A minibinder for a bacterial glycosyl transferase

The target is a bacterial glycosyl transferase, with this sequence: MYTRIFDALNYRKMLNWLPDKAFLKAAFRARFGRKLNLNKPETFNEKMQWMKLYNRKPEYTMMVDKYLVRNYVREKIGEKYLIPLLGVWDDSDKIDFDKLPMQFVLKCNHNSGLGMCICKNKNNLDINQVKNELRKGMEQDYYLTGREWPYKNVPRRIIAEKYMVDESGYELKDYKYYCFDGKVKIVMINSDRMSSEKTKANYFDENYQQLDFVWGYDHAKIPPAKPEKFEEMKCLAEKLSEGIPHVRIDFYQTPNGIFFGEMTFFDGCGFDPIEPIEWDYKIGSWIKLPME

The starting binder has this sequence: NNKKEYKKQYKKLKKLIKKLKKLMAKDENSPDDDDDDDDDDDDGDFDETDELLDQYLEVAFELLQLMNRDGDFEFFIDEFFDRQ

Backbone model:
């Protein structure tokens, strides 16, 4: 009940005036029905809110920037893991669609999913609709929706990337590696995104053994098979995450190799229940907060 | 009747925002690592801030519901929050 009220007010920008700490306390209470303990956070979701306030490192802004993170990835693991970049613009009206190939992905660099176009056939594209969706994404102040501090000052751009498919030929599964100071502890795989209304997610440990918790999505009945390059992606995730208390690293596996997807510091914005709650505590115990 | 209830809730909202801004300005000037335990920061003002935030959410939601029933109020609320 309070979750729906909070979300409605937040959508209408009626909470934007709140300072970050007050916003997070209200959001946490609305979502979980209990007070946010910033003095002694223990669960993963509590530690997410703490880090939004007290673990504010400028390099994280570059890491969540889907354009600038490419420099970090290139330096840490190499150019071959980057999806080919087809273009960069600061305005949807500047995109030269004639020069784009028949298939591509357009997205904003500074947010999560709003203002995105997956183009499988340019002949079927409604260019005006695409521009309108990108404009909506470019206008979004994503930081205000959940106070994920790294996004606050990302310079907003639209990027075009090569359209990619995995071994299925029709989708691009991502493999989400949950890292704790250079150690992978959980790997999440989404499935059924294209074949059903509900996304499914399965969680595995670092040895690809299925874990028995739920984190916002139901498990697929048939868990995804271990990807051929599981160990290589794990190694790459560990290199990208060294020195970071917690970050999720996303990769794609394709017939042409492994490609970096994104870095995410606050999965589910820190507001998706982890069930049973004992797992919320267990995952939280892997985060060493940088006390200063 | 809707105009009267809208005006009543809007007045409540403005008072709550003003109270909350005062309390939160005090709280930001006294970080969590403040050693003054006799302040009741964890009990009094901190609990008062949480309670006022809950009241804000309730009043703001009632106002949103009134806006959805009568579009004349929607522009007014959007303009107010754009200026905050």

All structures and binding outcomes here are predictions from computer models of the two proteins together, and none is measured.

Round 1 makes the binder substitutions L20V+L57A+F81M, for a large predicted loss. In the starting design, binder L20 rests against target W17, L57 against target F6 and L9, and F81 against target M14 and W17. The variant has no reliable modeled placement. Trimming hydrophobic side chains on three helices at once probably removes too much packing, though no single substitution can be blamed. The starting design remains the best design so far.

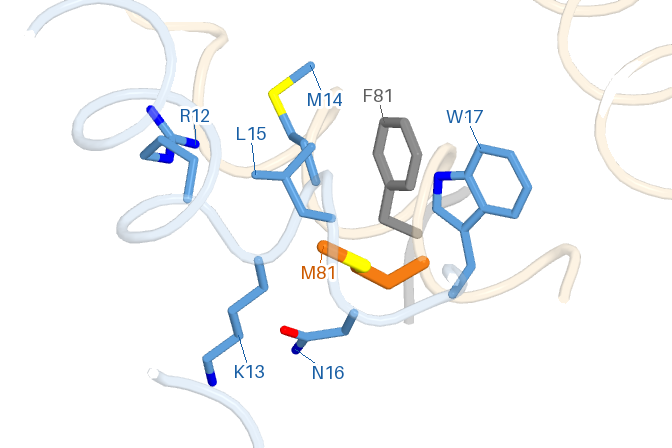
F81M, with the variant overlaid on the earlier pose, showing the old side chain in gray, the new in orange and target residues, including M14 and W17, in blue. Throughout, dashed lines are the polar contacts of just the one model drawn; a bond that most other predictions lack is treated as absent in the text.

Round 2 tries M24Y+D42T+Y56L+E74M, which is predicted to bind far worse. Binder Y56 normally lies against target L15 and W17 and hydrogen bonds to W17 and the M14 backbone, bonds that a leucine side chain cannot make. Binder M24 covers target W17, L18, P19 and A22, E74 forms a salt bridge with target R12, and D42 has no lasting contact. The model cannot place the variant with confidence, so losing the tyrosine and crowding position 24 are only plausible causes. Nothing is kept.

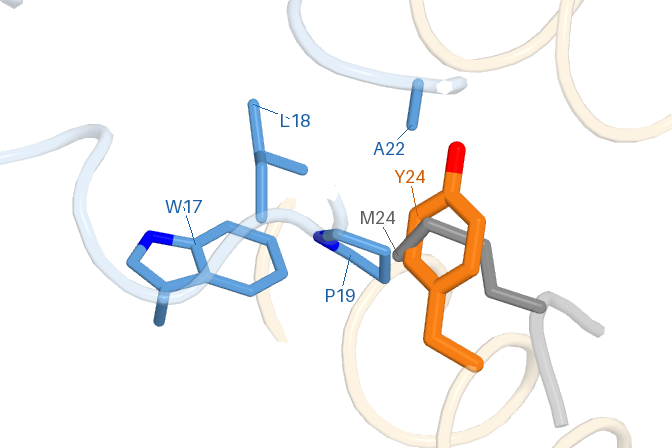
M24Y beside target W17, L18, P19 and A22.

In round 3, F61L+L64K is predicted to diminish binding sharply. On the binder's third helix, F61 originally touches target I5, and L64 sits against target A8 and R12. The variant docks differently, with K64 lying on target W17 and hydrogen bonding to its backbone, while L61 only grazes that residue. A lysine beside the positive target R12 may disfavor the original arrangement, and a new hydrogen bond elsewhere need not make up for that. The pair is dropped.

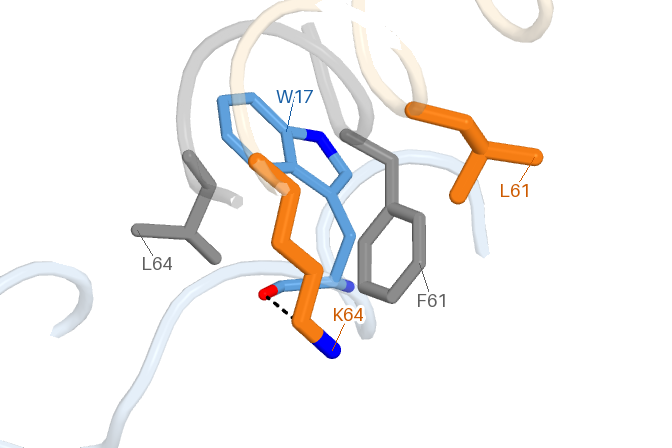
F61L and L64K near target W17, with the old binder overlaid on the new pose.

Round 4 introduces I17W+D32E+M67E, and the result is a predicted loss. The binder's new tryptophan contacts target W17, as the isoleucine did. Binder E32 gains a salt bridge to target K21, while E67, like the methionine before it, hardly reaches target R12. The pose shifts, bringing binder E28 onto target P19 and binder D54 onto target Y2. These added contacts do not explain the loss, and the starting design stays.

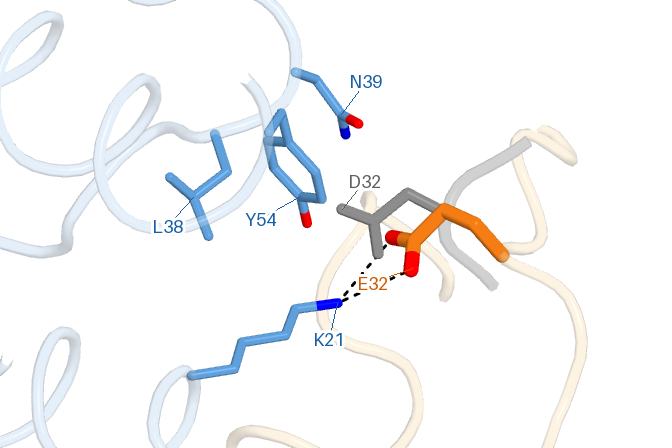
D32E with target K21, L38, N39 and Y54.

Round 5, A60M+L64F+I77Y, is predicted to be strongly deleterious. Beforehand, binder A60 meets target L9, L64 meets target A8 and R12, and I77 meets target M14. Each replacement is bulkier, and no dependable pose emerges. A reasonable inference is that this closely fitted surface lacks room for all three enlargements together. They are discarded.

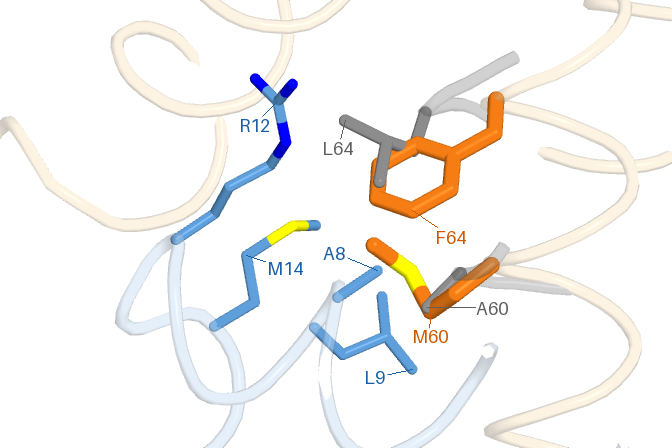
A60M and L64F with target A8, L9, R12 and M14.

Round 6 tests F46W+L53M and yields a predicted gain. In a binder loop, F46 only brushes target K25 and K35, whereas W46 lies against target R29. Binder M53 keeps the leucine's contact with target L18 and also reaches A26. Elsewhere, binder L64 picks up target L9, and binder Q84 picks up target W17. A broad indole ring suits an arginine neighbor, and flexible methionine can follow an uneven hydrophobic surface, so either may contribute. Both enter the best design so far.

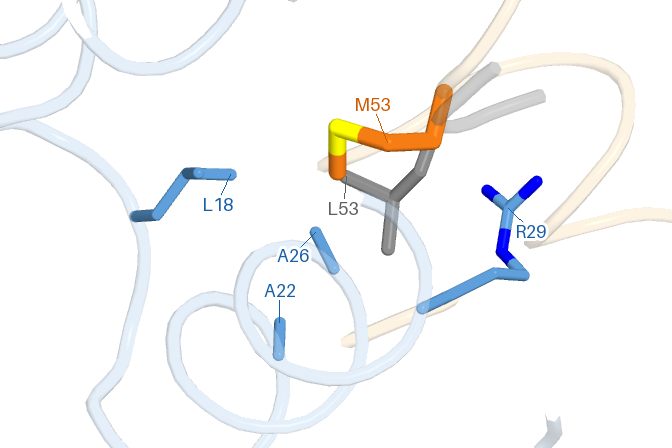
L53M among target L18, A22, A26 and R29.

With K21M+E74Q, the round 7 variant is predicted to bind worse. Binder position 21 rests on target W17 whether it is lysine or methionine. At binder position 74, a salt bridge to target R12 becomes a hydrogen bond, and binder D78 loses its own bridge to that arginine, although I77 gains contact with target M14. Weaker pairing around R12 may matter, but its effect cannot be separated from that of K21M. Neither is retained.

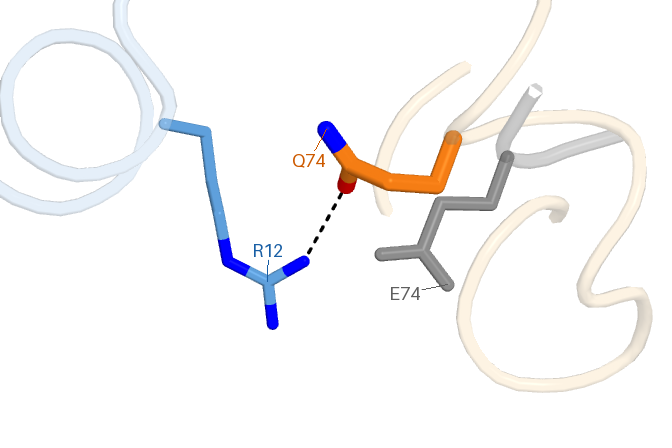
E74Q next to target R12.

Round 8 combines L20A+L57D+L64Y, with a large predicted loss. In the best design so far, binder L20 touches target W17, L57 touches target Y2, F6 and L9, and L64 touches target A8, L9 and R12. The variant has no trustworthy pose to inspect. Burying aspartate among hydrophobic residues is likely costly, while alanine may leave a gap and tyrosine may crowd its neighbors. The leucines stay.

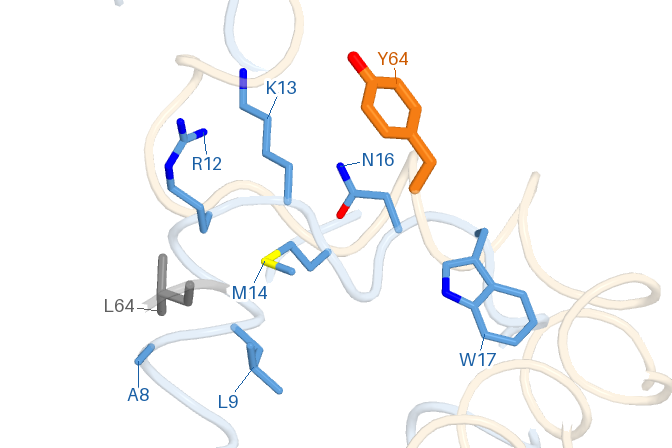
L64Y near target A8, L9, R12 and M14, with the variant overlaid on the earlier pose.

In round 9, I17V+I77R is predicted to be neutral. Binder V17 still reaches target W17, and R77 gives up only a marginal contact with target M14. Binder E74 and D78 lose their bridges to target R12, and Q84 leaves target W17. In exchange, binder N68 hydrogen bonds to target R12, F61 meets target A8, and F76 meets target M14. These changes may offset one another, suggesting that the R12 bridges are replaceable. The best design so far is unchanged.

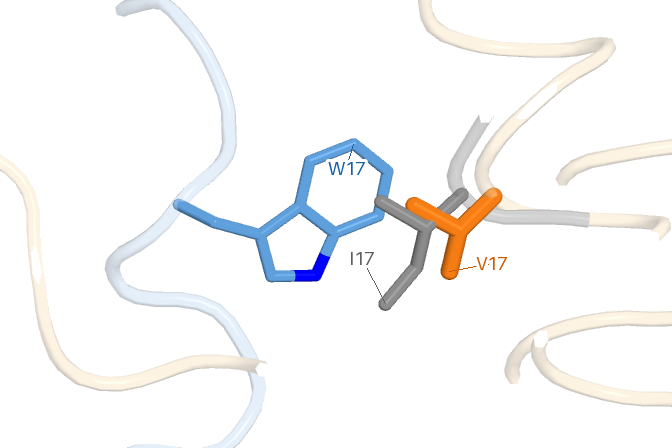
Binder substitution I17V beside target W17.

Round 10 brings L57V+M67E+E74R, which is predicted to boost binding. Binder V57 holds on to target Y2 and L9 but no longer reaches F6, so a somewhat smaller hydrophobic residue is acceptable here. Binder E67 turns a packing contact with target R12 into a salt bridge, while R74 replaces a bridge with a positive charge close to that same arginine. Binder D27 also gains a bridge to target K25, and M53 loses target A26. The new bridges may outweigh the repulsion, but M67E also belongs to the predicted loss of round 4, so any benefit seems to depend on its surroundings. All three substitutions are carried forward.

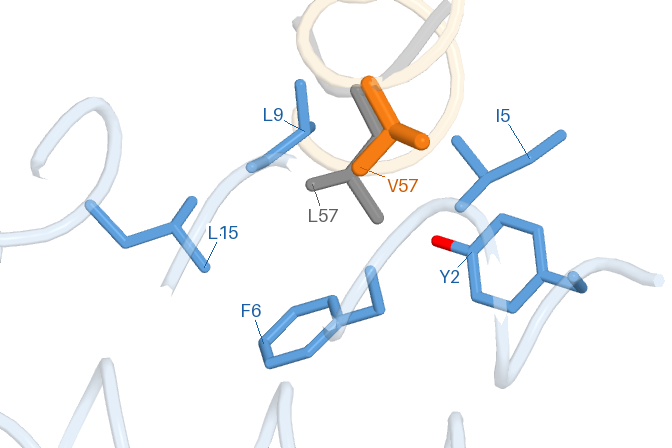
L57V among target Y2, I5, F6, L9 and L15.

Round 11 makes Q9L+E28M+D33N+G71P, and this variant is predicted to bind better. Binder E28 only skims target P19 and K21, whereas M28 settles against P19, whose nonpolar ring suits methionine. Binder N33 just grazes target N39, L9 and P71 make no persistent contact, and L64 loses its contact with target L9. The methionine offers the most visible explanation, though effects of the others on the binder's own fold are possible. All four join the best design so far.

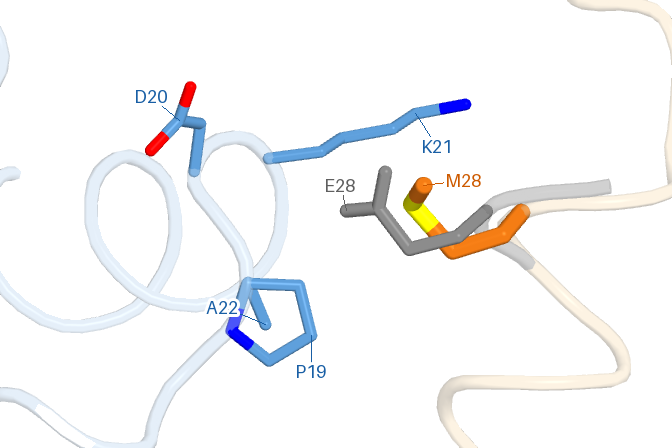
E28M with target P19, D20, K21 and A22.

Round 12, W46S+D78E, leaves predicted binding about the same. Binder S46 gives up the tryptophan's contact with target R29 and scarcely touches K35, while E78 preserves the bridge to target R12. Binder L63 and L64 gain contacts with target M14 and L9, respectively. The tryptophan thus looks dispensable in this setting, a reason not to credit it alone for round 6. The pair is not adopted.

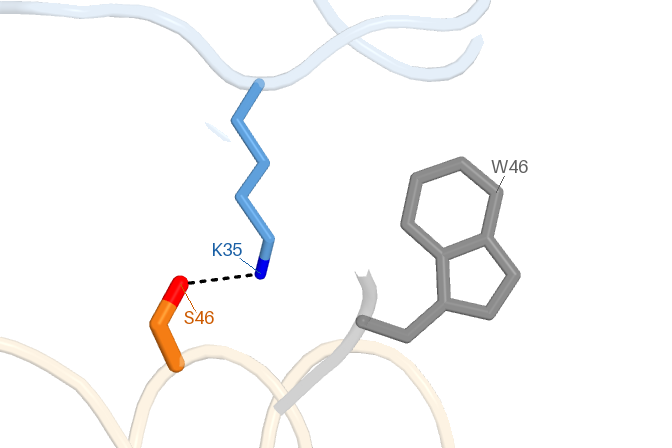
W46S near target K35, with the old binder overlaid on the new pose.

Round 13 tries K3E+K8R+D72S, with no appreciable predicted change. None of these binder positions engages the target steadily before or after, which probably explains why altering them matters so little. The best design so far stands.

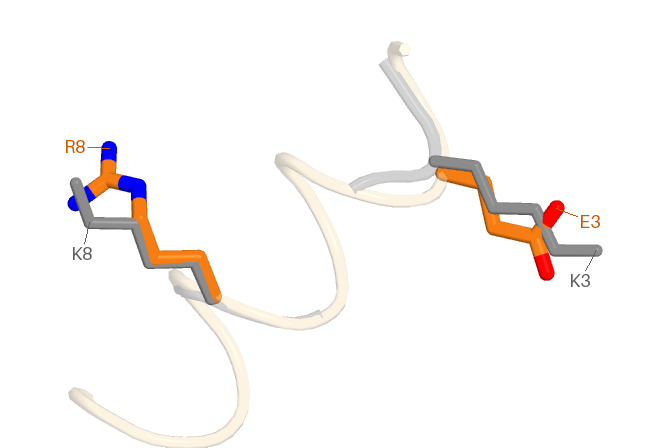
K3E and K8R, with no target residue near enough to be drawn.

In round 14, E67T+D78S is predicted to be deleterious. Binder E67 and D78 each form a salt bridge with target R12, and their short, uncharged replacements make no lasting target contact. With no other contact changes apparent, lost charge pairing is the likely cause, perhaps aggravated by the positive binder R74 nearby. Both acidic residues stay.

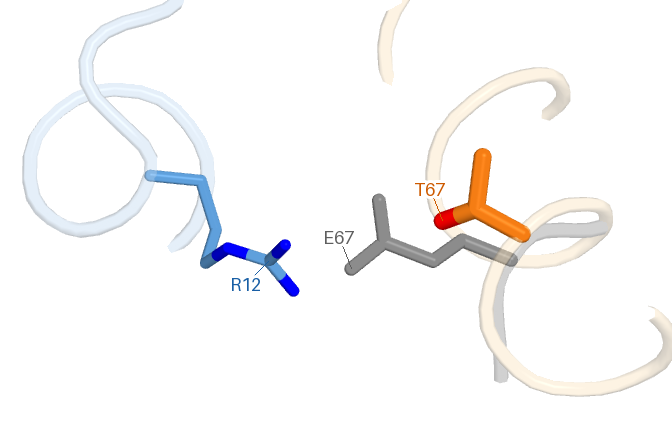
E67T beside target R12.

Round 15 introduces M24I+D36P+G44A+T49L and is predicted to be neutral. Binder I24 retains target P19 and A22 but lets go of L18. Binder L49 lightly brushes target A22, W46 gains contact with target K21, and positions 36 and 44 remain off the interface. Isoleucine seems to preserve enough of the methionine's hydrophobic role, but the set is not carried forward.

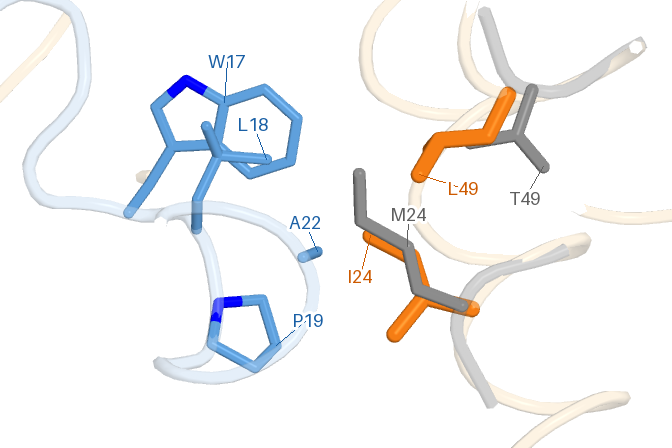
M24I and T49L with target W17, L18, P19 and A22.

For D39A+D42K in round 16, predicted binding is essentially unchanged. Binder D39 makes only glancing contact with target N39, and D42 has no steady partner. Their replacements both sit at the fringe of target K35, probably too loosely for charge to matter much. Binder W46 gains target K35, while M24 loses target P19. Neither substitution is kept.

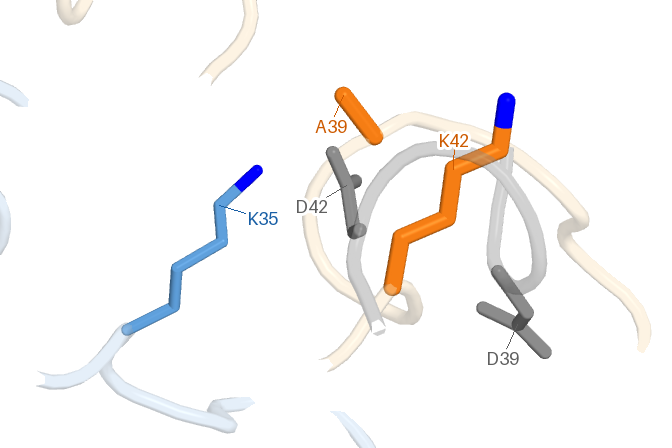
D39A and D42K near target K35, with the old binder overlaid on the new pose.

Round 17 tests M24I+S30L+W46S+R74K, which is predicted to bind about as well as the best design so far. Binder I24 again keeps target P19 and A22 without L18, and S46 trades packing against target R29 for a hydrogen bond to K35. Binder L30 loses a faint contact with target K21, and D27 loses its bridge to that lysine. Binder K74 leaves a positive charge near target R12, so the possible repulsion persists. These substitutions are set aside.

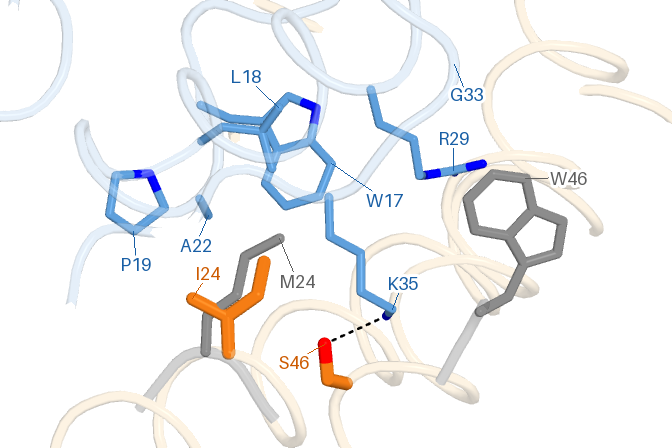
M24I and W46S with target residues including L18, P19, A22, R29 and K35.

The best design overall is the one from round 11, carrying Q9L+E28M+D33N+F46W+L53M+L57V+M67E+G71P+E74R. It is predicted to bind far better than the starting design, and its interface is modeled with confidence.

Its sequence is: NNKKEYKKLYKKLKKLIKKLKKLMAKDMNSPDNDDDDDDDDDDGDWDETDELMDQYVEVAFELLQLENRDPDFRFFIDEFFDRQ

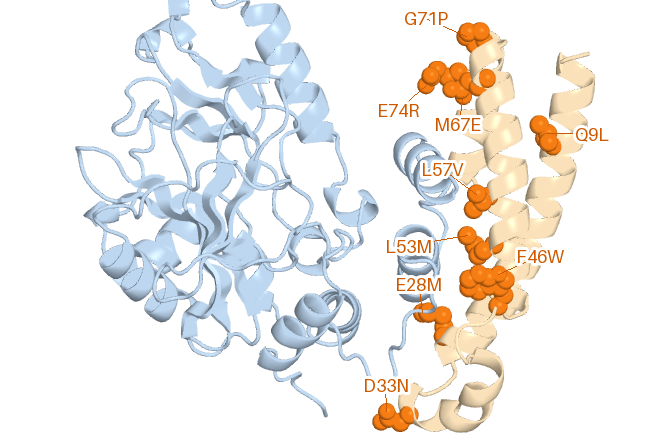
The whole final complex, with the target in pale blue, the binder in pale orange and side chains that differ from the start as orange spheres.

The predictions favor a binder with a closely fitted hydrophobic center. On the third helix, M53, V57, A60, F61 and L64 cover target Y2, I5, A8, L9, M14 and L18, and Y56 adds both an aromatic ring and hydrogen bonds. Binder I17, L20, K21, Y56 and F81 surround target W17, while nonpolar side chains at binder positions 24 and 28 cover the area around target P19. Modest hydrophobic exchanges appear tolerated at binder positions 17, 24 and 57, and position 46 accepts tryptophan or serine.

Around that center, the predictions favor acidic side chains facing the target's basic ones: binder E67 and D78 for target R12, D27 and D32 for the target K21 and K25 region, and D47, D50 and D54 for target R29 and K35. They argue against removing the partners of target R12 without compensation, placing charge at binder positions 57 or 64, adding bulk at 60 and 64, or shrinking several central hydrophobic residues together. Because every round changes several residues, these preferences are better supported as patterns than as rules for any single substitution.